Changing an antibody Fv against a peptidylprolyl isomerase

The starting design is an antibody Fv, a VH chain paired with a VL chain, modelled against a peptidylprolyl isomerase. Every structure here, and every gain, loss or tie, is a computational estimate rather than a measurement.

Target sequence: MGVPQLDGLEVVVLAEGTGTRETKRGDQIEVHYTGTLLDGTKFDSSRDPNRGDPLAFKVGSGQVIKGWDEGLLGMKVGEKRKLTISPELAYGNQAVGPIIKANSTLVFDTELVNIK

Starting design: VH: DVQLQESGPSLVKPSQTLSLTCSVTGDSSTGGTLSWIRKFPGNRLEYMGYVLFSGSTYYNPSLKSRISITRDTSKNQYYLDLNSVTTEDTATYYCANFNYDYWGQGTLVTVSA VL: DIVLTQSPATLSVTPGNSVSLSCRASQSVSSNLHWYQQKSHESPRLLIKYASTLESGIPSRFSGSGSGTDFTLSINSVETEDFGMYFCQQSYGSLFTFGGGTKLEIK

Predicted structure:
Amino acid sequence: MGVPQLDGLEVVVLAEGTGTRETKRGDQIEVHYTGTLLDGTKFDSSRDPNRGDPLAFKVGSGQVIKGWDEGLLGMKVGEKRKLTISPELAYGNQAVGPIIKANSTLVFDTELVNIK
Amino acid sequence: DVQLQESGPSLVKPSQTLSLTCSVTGDSSTGGTLSWIRKFPGNRLEYMGYVLFSGSTYYNPSLKSRISITRDTSKNQYYLDLNSVTTEDTATYYCANFNYDYWGQGTLVTVSA
Amino acid sequence: DIVLTQSPATLSVTPGNSVSLSCRASQSVSSNLHWYQQKSHESPRLLIKYASTLESGIPSRFSGSGSGTDFTLSINSVETEDFGMYFCQQSYGSLFTFGGGTKLEIK
């Protein structure tokens, strides 16, 4: 299948994955990520020293922001994607914690670690 | 549609830990984020904090030493722990999605000896 | 903390008349101000988001206006099901806060 198409979501494949299985809605997956604002300010990462484990969730089921639920479909294990996500597919006009201001575009470097 | 339901004890003794669960069901979602709000006798609402889909949290500073909000991604459940409660923690406790357009029914917790 | 002050504390109205409820913020919250209705024994219900955007399913007799520090919820031609508590809430700061509420009651 391949890279999803959706207004407000930009997907850039940074590294290809392997095998034939691609993520589909409802799959339990594990993902490493680093999230930044457009200016590069980091707000969260699964790779921080006090973490290290990938985030596990059911993709396409609303357990994560909509930009992730759509942007992480069609991924093969080992694939890396850069997701640029408009506020409408993230947190909208609402501040989140000390770093994410209202109406922020979010950027995620992601790596698919596993499809369970 | 999203459905939220709080569960837990209705009576907690002073100095104990109040522990509540918010169960989320339905085909739409909270985006993996969830807030806890409480309403005191006298109708005052207090925002307690939230947890993001990643597990990152933000807490009301007045509660920061006593509060923990966590998430179990496999069960789509969210948890509130409030330590060292006093009678001033008697309130109706609500979970709500981050945008506050879906709220649980609320659960009254009384702190009494 | 951003303090939200609602006025009046209680507003008595005859059904069919129109009313306005005030929410004043201690500092600018831009348009990040939301309005809720809460009836006895019910959870709060979102009416207006971002100062003026009507939530889906809310009757058009509800409207919101304002920005910065001064906000108004208006109810045109109050109906009997509208009686209850009304709260404003801001999402501009890291700590979300609620106003003290306005009770709308039958005159």

Numbering is sequential along each chain. Antibody residues carry a VH or VL label, and unlabelled residues belong to the target.

VH F53, in CDR-H2, sits against the hydrophobic L55, V64, I65 and W68. Nearby, VH S54 hydrogen-bonds to D44, and VH G31 pairs backbone to backbone with G62. Both chains meet the target loop from N93 to G97. Each variant is made from, and compared with, the parent sequence, meaning the best design so far.

1. The first variant changes N to F at position 99 of VH, in CDR-H3, where the asparagine only grazes Q94. The predicted verdict is stabilizing for binding. The phenylalanine rests against Q94, and VL S94 gains contact with G97. A broad ring probably covers the glutamine better than a short amide can. The change enters the parent sequence.

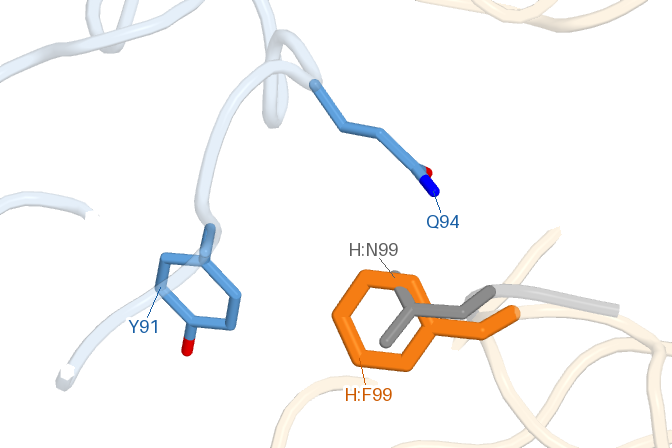
VH N to F at position 99, with the old side chain in gray, the new one in orange, and target residues Y91 and Q94 in blue. Only one of the repeated predictions is pictured each time, with dashes for its possible hydrogen bonds; some don't hold up in repeat predictions, and the text doesn't count them.

2. Next is S to D at position 54 of VH. The serine hydrogen-bonds to D44 and, through backbone, to R51. For this variant, predicted affinity declines sharply. No reliable pose emerges, so there are no new contacts to read, but a negative charge beside D44 would plausibly be repelled. The serine stays.

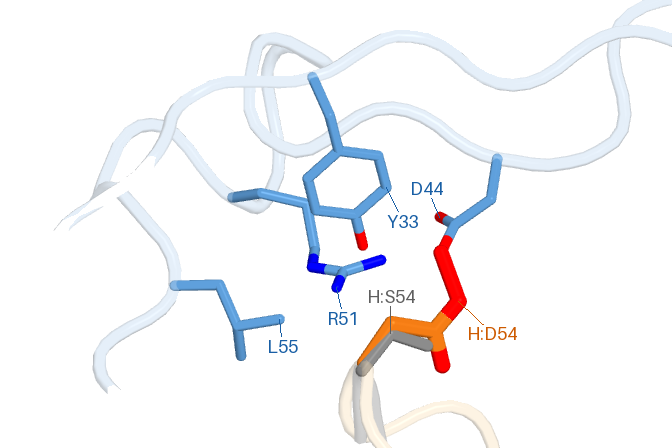
VH S to D at position 54, near target Y33, D44, R51 and L55.

3. In CDR-L3, VL S94 lies against G97, and this variant changes S to Q at position 94. As a result, computed affinity decreases steeply, and the complex cannot be placed with confidence. The longer glutamine may not fit so close to the target's backbone. The change is dropped.

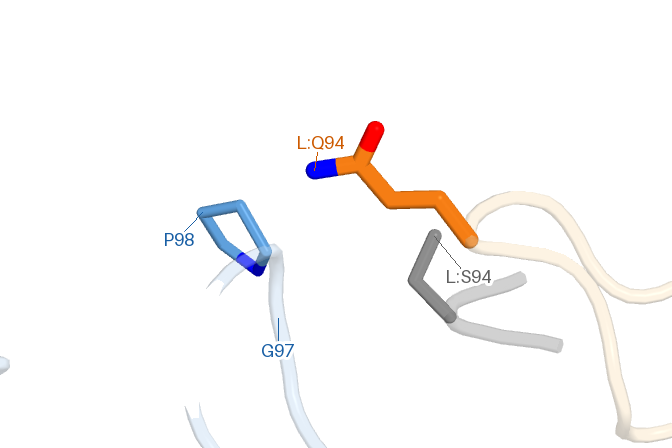
VL S to Q at position 94, beside target G97 and P98.

4. Changing F to Y at position 53 of VH adds a hydroxyl to the ring that sits among L55, V64, I65 and W68. Under this change, the interface is predicted to become much weaker, with no dependable binding arrangement. Burying a hydroxyl among greasy side chains likely costs both space and hydrogen bonds to water. The phenylalanine stays.

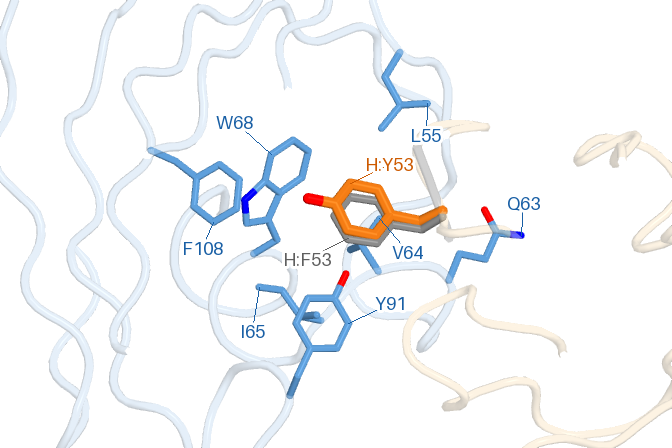
VH F to Y at position 53, among target L55, V64, I65, W68 and F108.

5. This variant changes Y to F at position 50 of VH. The CDR-H2 tyrosine leans on V96 and hydrogen-bonds to the backbone of G97. The computed verdict is neutral for binding. The ring keeps V96 but loses the G97 bond, while VH F98 gains a backbone hydrogen bond to Q94. The hydroxyl seems dispensable, or its loss is offset. The parent sequence is unchanged.

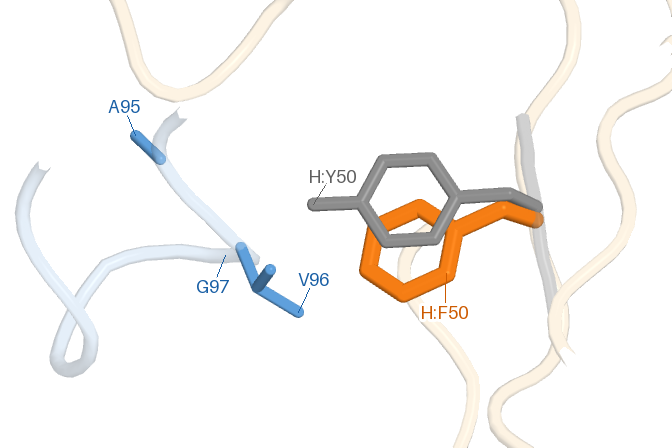
VH Y to F at position 50, next to target A95, V96 and G97.

6. Three changes come together: F to N at position 99 of VH, and S to D at positions 30 and 94 of VL. Beforehand, VH F99 rests on Q94, VL S30 has no lasting target contact, and VL S94 meets G97. For this variant, the modelled affinity declines. VH N99 only brushes Q94, VL D30 stays out of contact, VL D94 just reaches P98, and VL N32 loses its bond to the N93 backbone. Undoing the first variant probably contributes, but the aspartates' share cannot be separated out. None of these changes is kept.

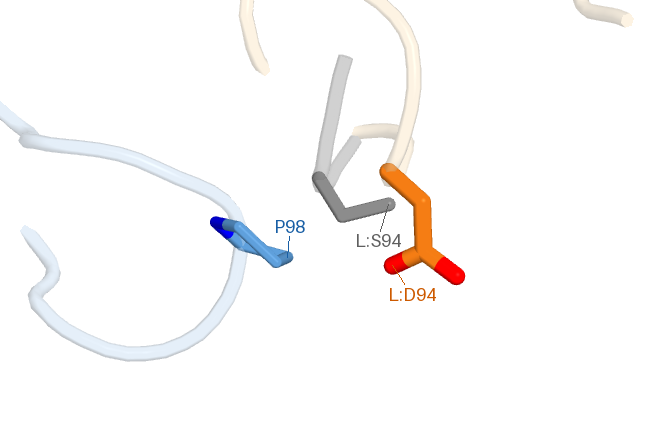
VL S to D at position 94, near target P98, with the old binder laid onto the new pose.

7. This variant combines S to G at position 28 of VH, Y to F at position 50 of VH, and N to H at position 32 of VL. VH S28 skims S61 and G62, VH Y50 holds V96 and the G97 backbone, and VL N32 hydrogen-bonds to both the side chain and backbone of N93. As a result of the three changes, predicted affinity increases.

VH G28 still skims the same residues, VH F50 keeps V96, and VL H32 keeps only the backbone bond. VH T30 gains a backbone pairing with G62, while contacts fade between VH F98 and Y91 and between VL S94 and G97. Glycine may let CDR-H1 settle more closely, but no single change can take the credit, and the one at VH position 50 is neutral alone. All three join the parent sequence.

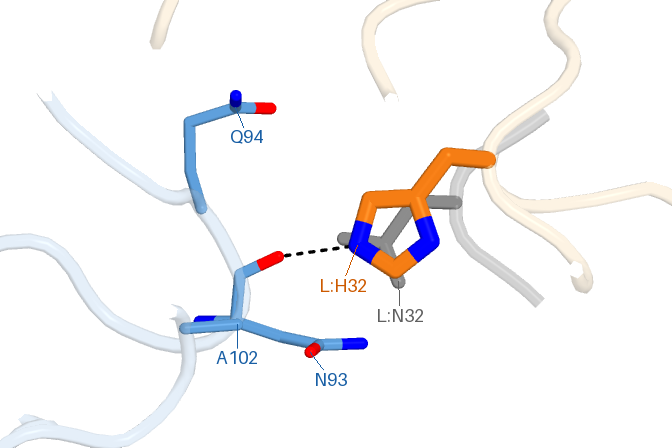
VL N to H at position 32, with target N93, Q94 and A102.

8. In CDR-H3, VH Y100 makes only glancing contact with K66, and this variant changes Y to A at position 100. Under this change, the modelled interface becomes neither stronger nor weaker. The alanine has no consistent target contact, and VL Y50 picks up a hydrogen bond to Q94. The ring apparently adds little from the edge of the site. The parent sequence keeps its tyrosine.

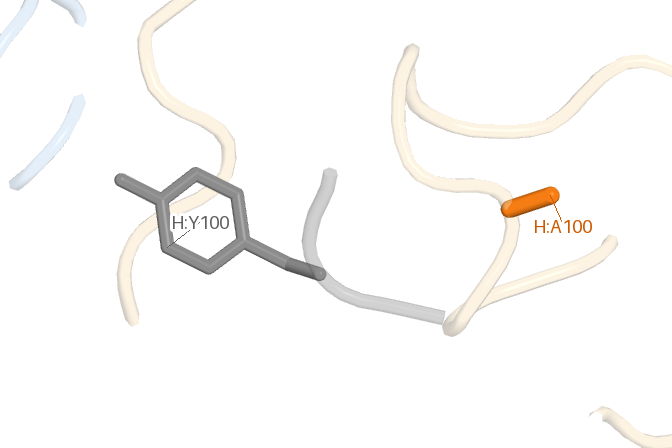
VH Y to A at position 100, with the old binder laid onto the new pose and no target residue close enough to draw.

9. Next comes G to P at position 31 of VH, the CDR-H1 glycine whose backbone pairs with G62. The predicted verdict is strongly destabilizing for binding, and no trustworthy pose is found. Proline lacks a backbone NH and restricts the loop's shape, either of which could break the pairing. The glycine stays.

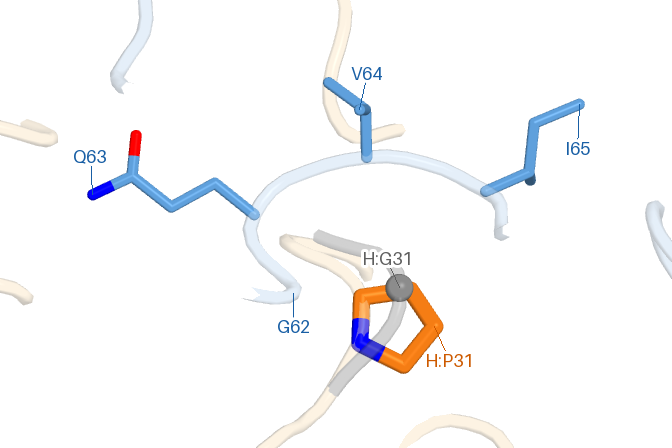
VH G to P at position 31, alongside target G62, Q63, V64 and I65.

10. This variant changes S to L at position 91 of VL, where the CDR-L3 serine makes side-chain and backbone hydrogen bonds with Q94. Here the computed affinity declines. Leucine touches Q94 without those bonds, and VL Y50 loses its bond to the N93 backbone. New contacts from VH F98 to Y91 and Q94, and from VL H32 to N93, do not make up the difference. Q94 seems to favor a small polar partner here, and the serine stays.

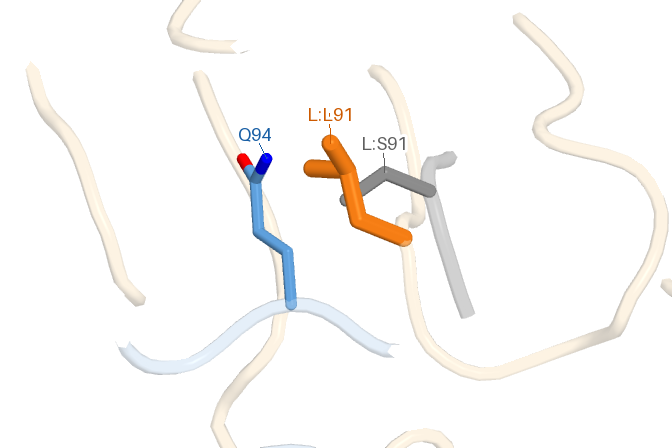
VL S to L at position 91, facing target Q94.

11. VH G32, in CDR-H1, lightly touches G62, Q63 and V64, and this variant changes G to Q at position 32. As a result, predicted affinity decreases greatly, leaving no credible pose. There may be no room for a long side chain, or the loop may need a bend that glycine adopts easily. The change is discarded.

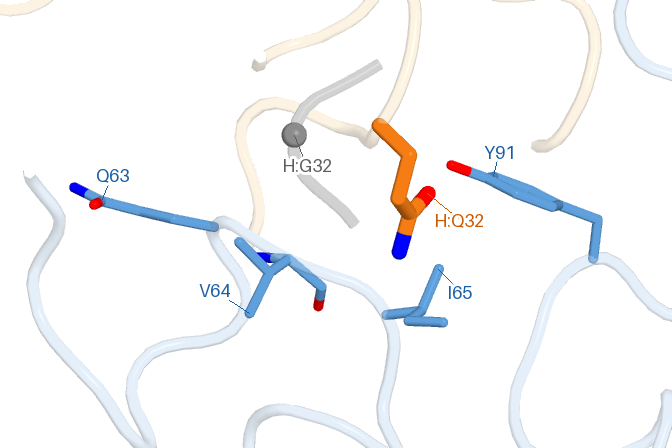
VH G to Q at position 32, near target Q63, V64, I65 and Y91.

12. The next change is F to R at position 53 of VH, where the ring now touches Y91 as well as L55, V64, I65 and W68. Under it, the interface is expected to become far weaker, and the Fv finds no settled placement. As with tyrosine, the likely problem is a polar group in a hydrophobic pocket, this time a charged one. The phenylalanine remains.

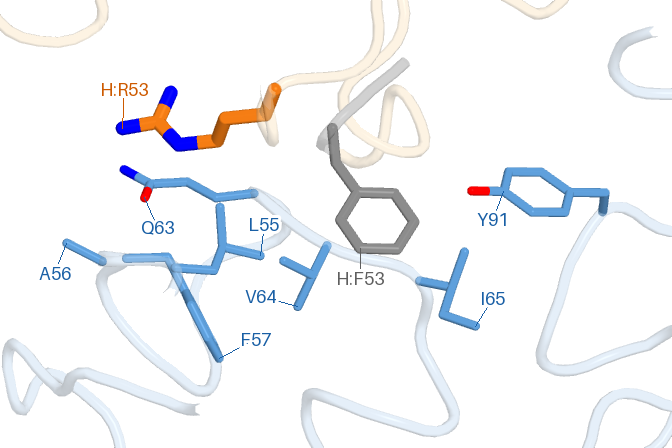
VH F to R at position 53, among target L55, F57, V64, I65 and Y91.

13. This variant changes F to R at position 96 of VL, a CDR-L3 ring that lies against Q94. The computed verdict is destabilizing for binding. Arginine hydrogen-bonds to Q94 and VH F98 regains Y91, but the new bond probably cannot repay the lost ring contact and the cost of confining a charge. The change is not kept.

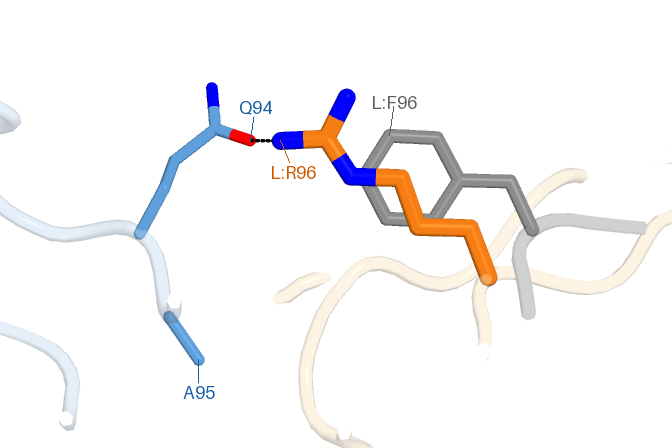
VL F to R at position 96, beside target Q94 and A95.

14. The change of F to Y at position 53 of VH returns on the updated parent sequence, with the ring against L55, V64, I65, W68 and Y91. For this variant, predicted affinity again declines sharply, without a convincing pose. The changes adopted elsewhere apparently leave the pocket no more welcoming to a hydroxyl. The parent sequence stands.

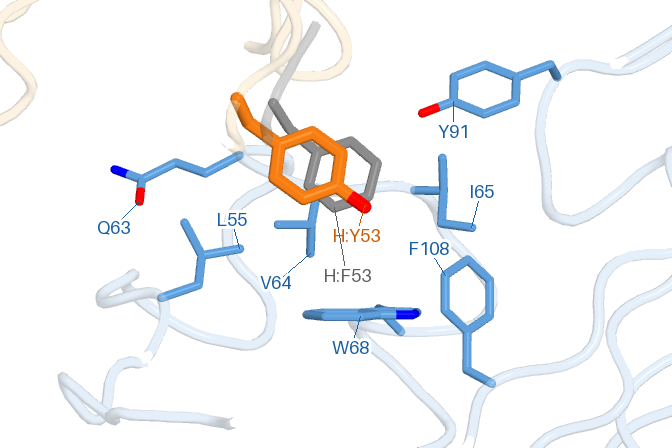
VH F to Y at position 53, surrounded by target L55, V64, I65, W68, Y91 and F108.

15. In CDR-H2, VH L52 nestles against Y91 and V96, and this variant changes L to A at position 52. As a result, modelled affinity decreases by a wide margin. Alanine keeps Y91 but loses V96. VH T33, VH F50 and VH F99 gain contacts with Y91, Q94 and G92 respectively, while hydrogen bonds vanish between VH T30 and G62 and between VH T73 and A56. Leucine's bulk likely fills a gap and keeps the Fv seated, and it stays.

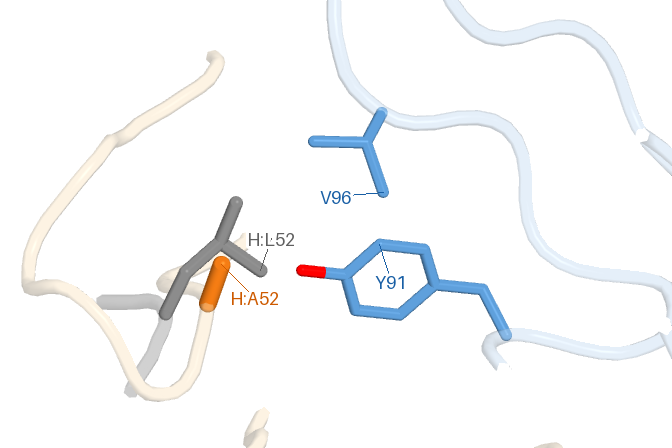
VH L to A at position 52, against target Y91 and V96.

16. This variant changes S to W at position 54 of VH, where the serine hydrogen-bonds to D44. Under this change, the interface is predicted to become much stronger. Tryptophan gives up that bond and spreads across Y33, F43, D44, Y91 and I100. It seems to fill a largely aromatic hollow that serine leaves open, without the charge that aspartate brings next to D44. The change is kept.

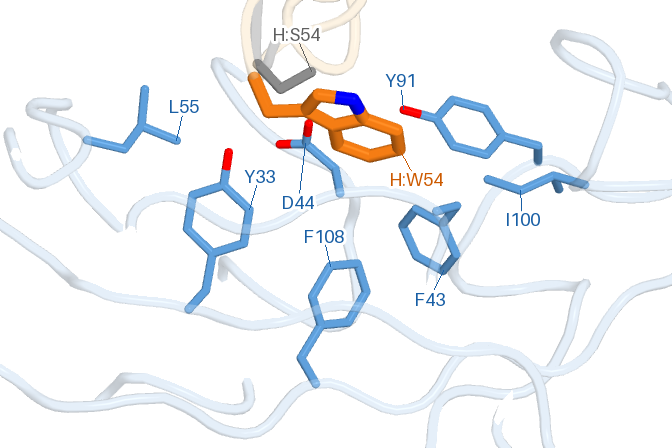
VH S to W at position 54, among target Y33, F43, D44, Y91 and I100.

That last variant is the best design overall, with a confidently modelled interface and far stronger predicted binding than the start. It carries S to G at position 28, Y to F at 50, S to W at 54 and N to F at 99 in VH, plus N to H at 32 in VL.

Final design: VH: DVQLQESGPSLVKPSQTLSLTCSVTGDGSTGGTLSWIRKFPGNRLEYMGFVLFWGSTYYNPSLKSRISITRDTSKNQYYLDLNSVTTEDTATYYCANFFYDYWGQGTLVTVSA VL: DIVLTQSPATLSVTPGNSVSLSCRASQSVSSHLHWYQQKSHESPRLLIKYASTLESGIPSRFSGSGSGTDFTLSINSVETEDFGMYFCQQSYGSLFTFGGGTKLEIK

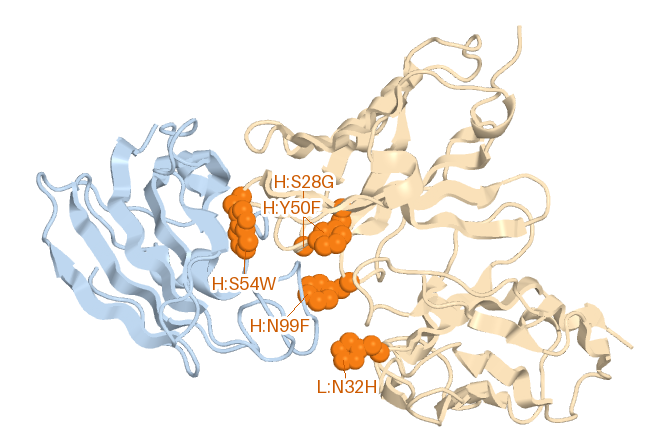
The whole final complex, with the target in pale blue, the binder in pale orange, and side chains that differ from the start as orange spheres.

Against this target, the predictions favor a hydrophobic CDR-H2: leucine at VH 52 against Y91 and V96, phenylalanine at VH 53 in the pocket of L55, V64, I65 and W68, and tryptophan at VH 54 against Y33, F43, Y91 and I100. They favor glycines at VH 31 and 32, whose backbones pair with G62 and Q63. Around Q94 and Y91, they favor phenylalanines at VH 99 and VL 96 and a hydrogen-bonding serine at VL 91, while the hydroxyl at VH 50 and the ring at VH 100 appear optional. They disfavor a polar or charged group at VH 53, an acid beside D44, shrinking VH 52, and enlarging the small residues at VH 31, VH 32, VL 91 and VL 94.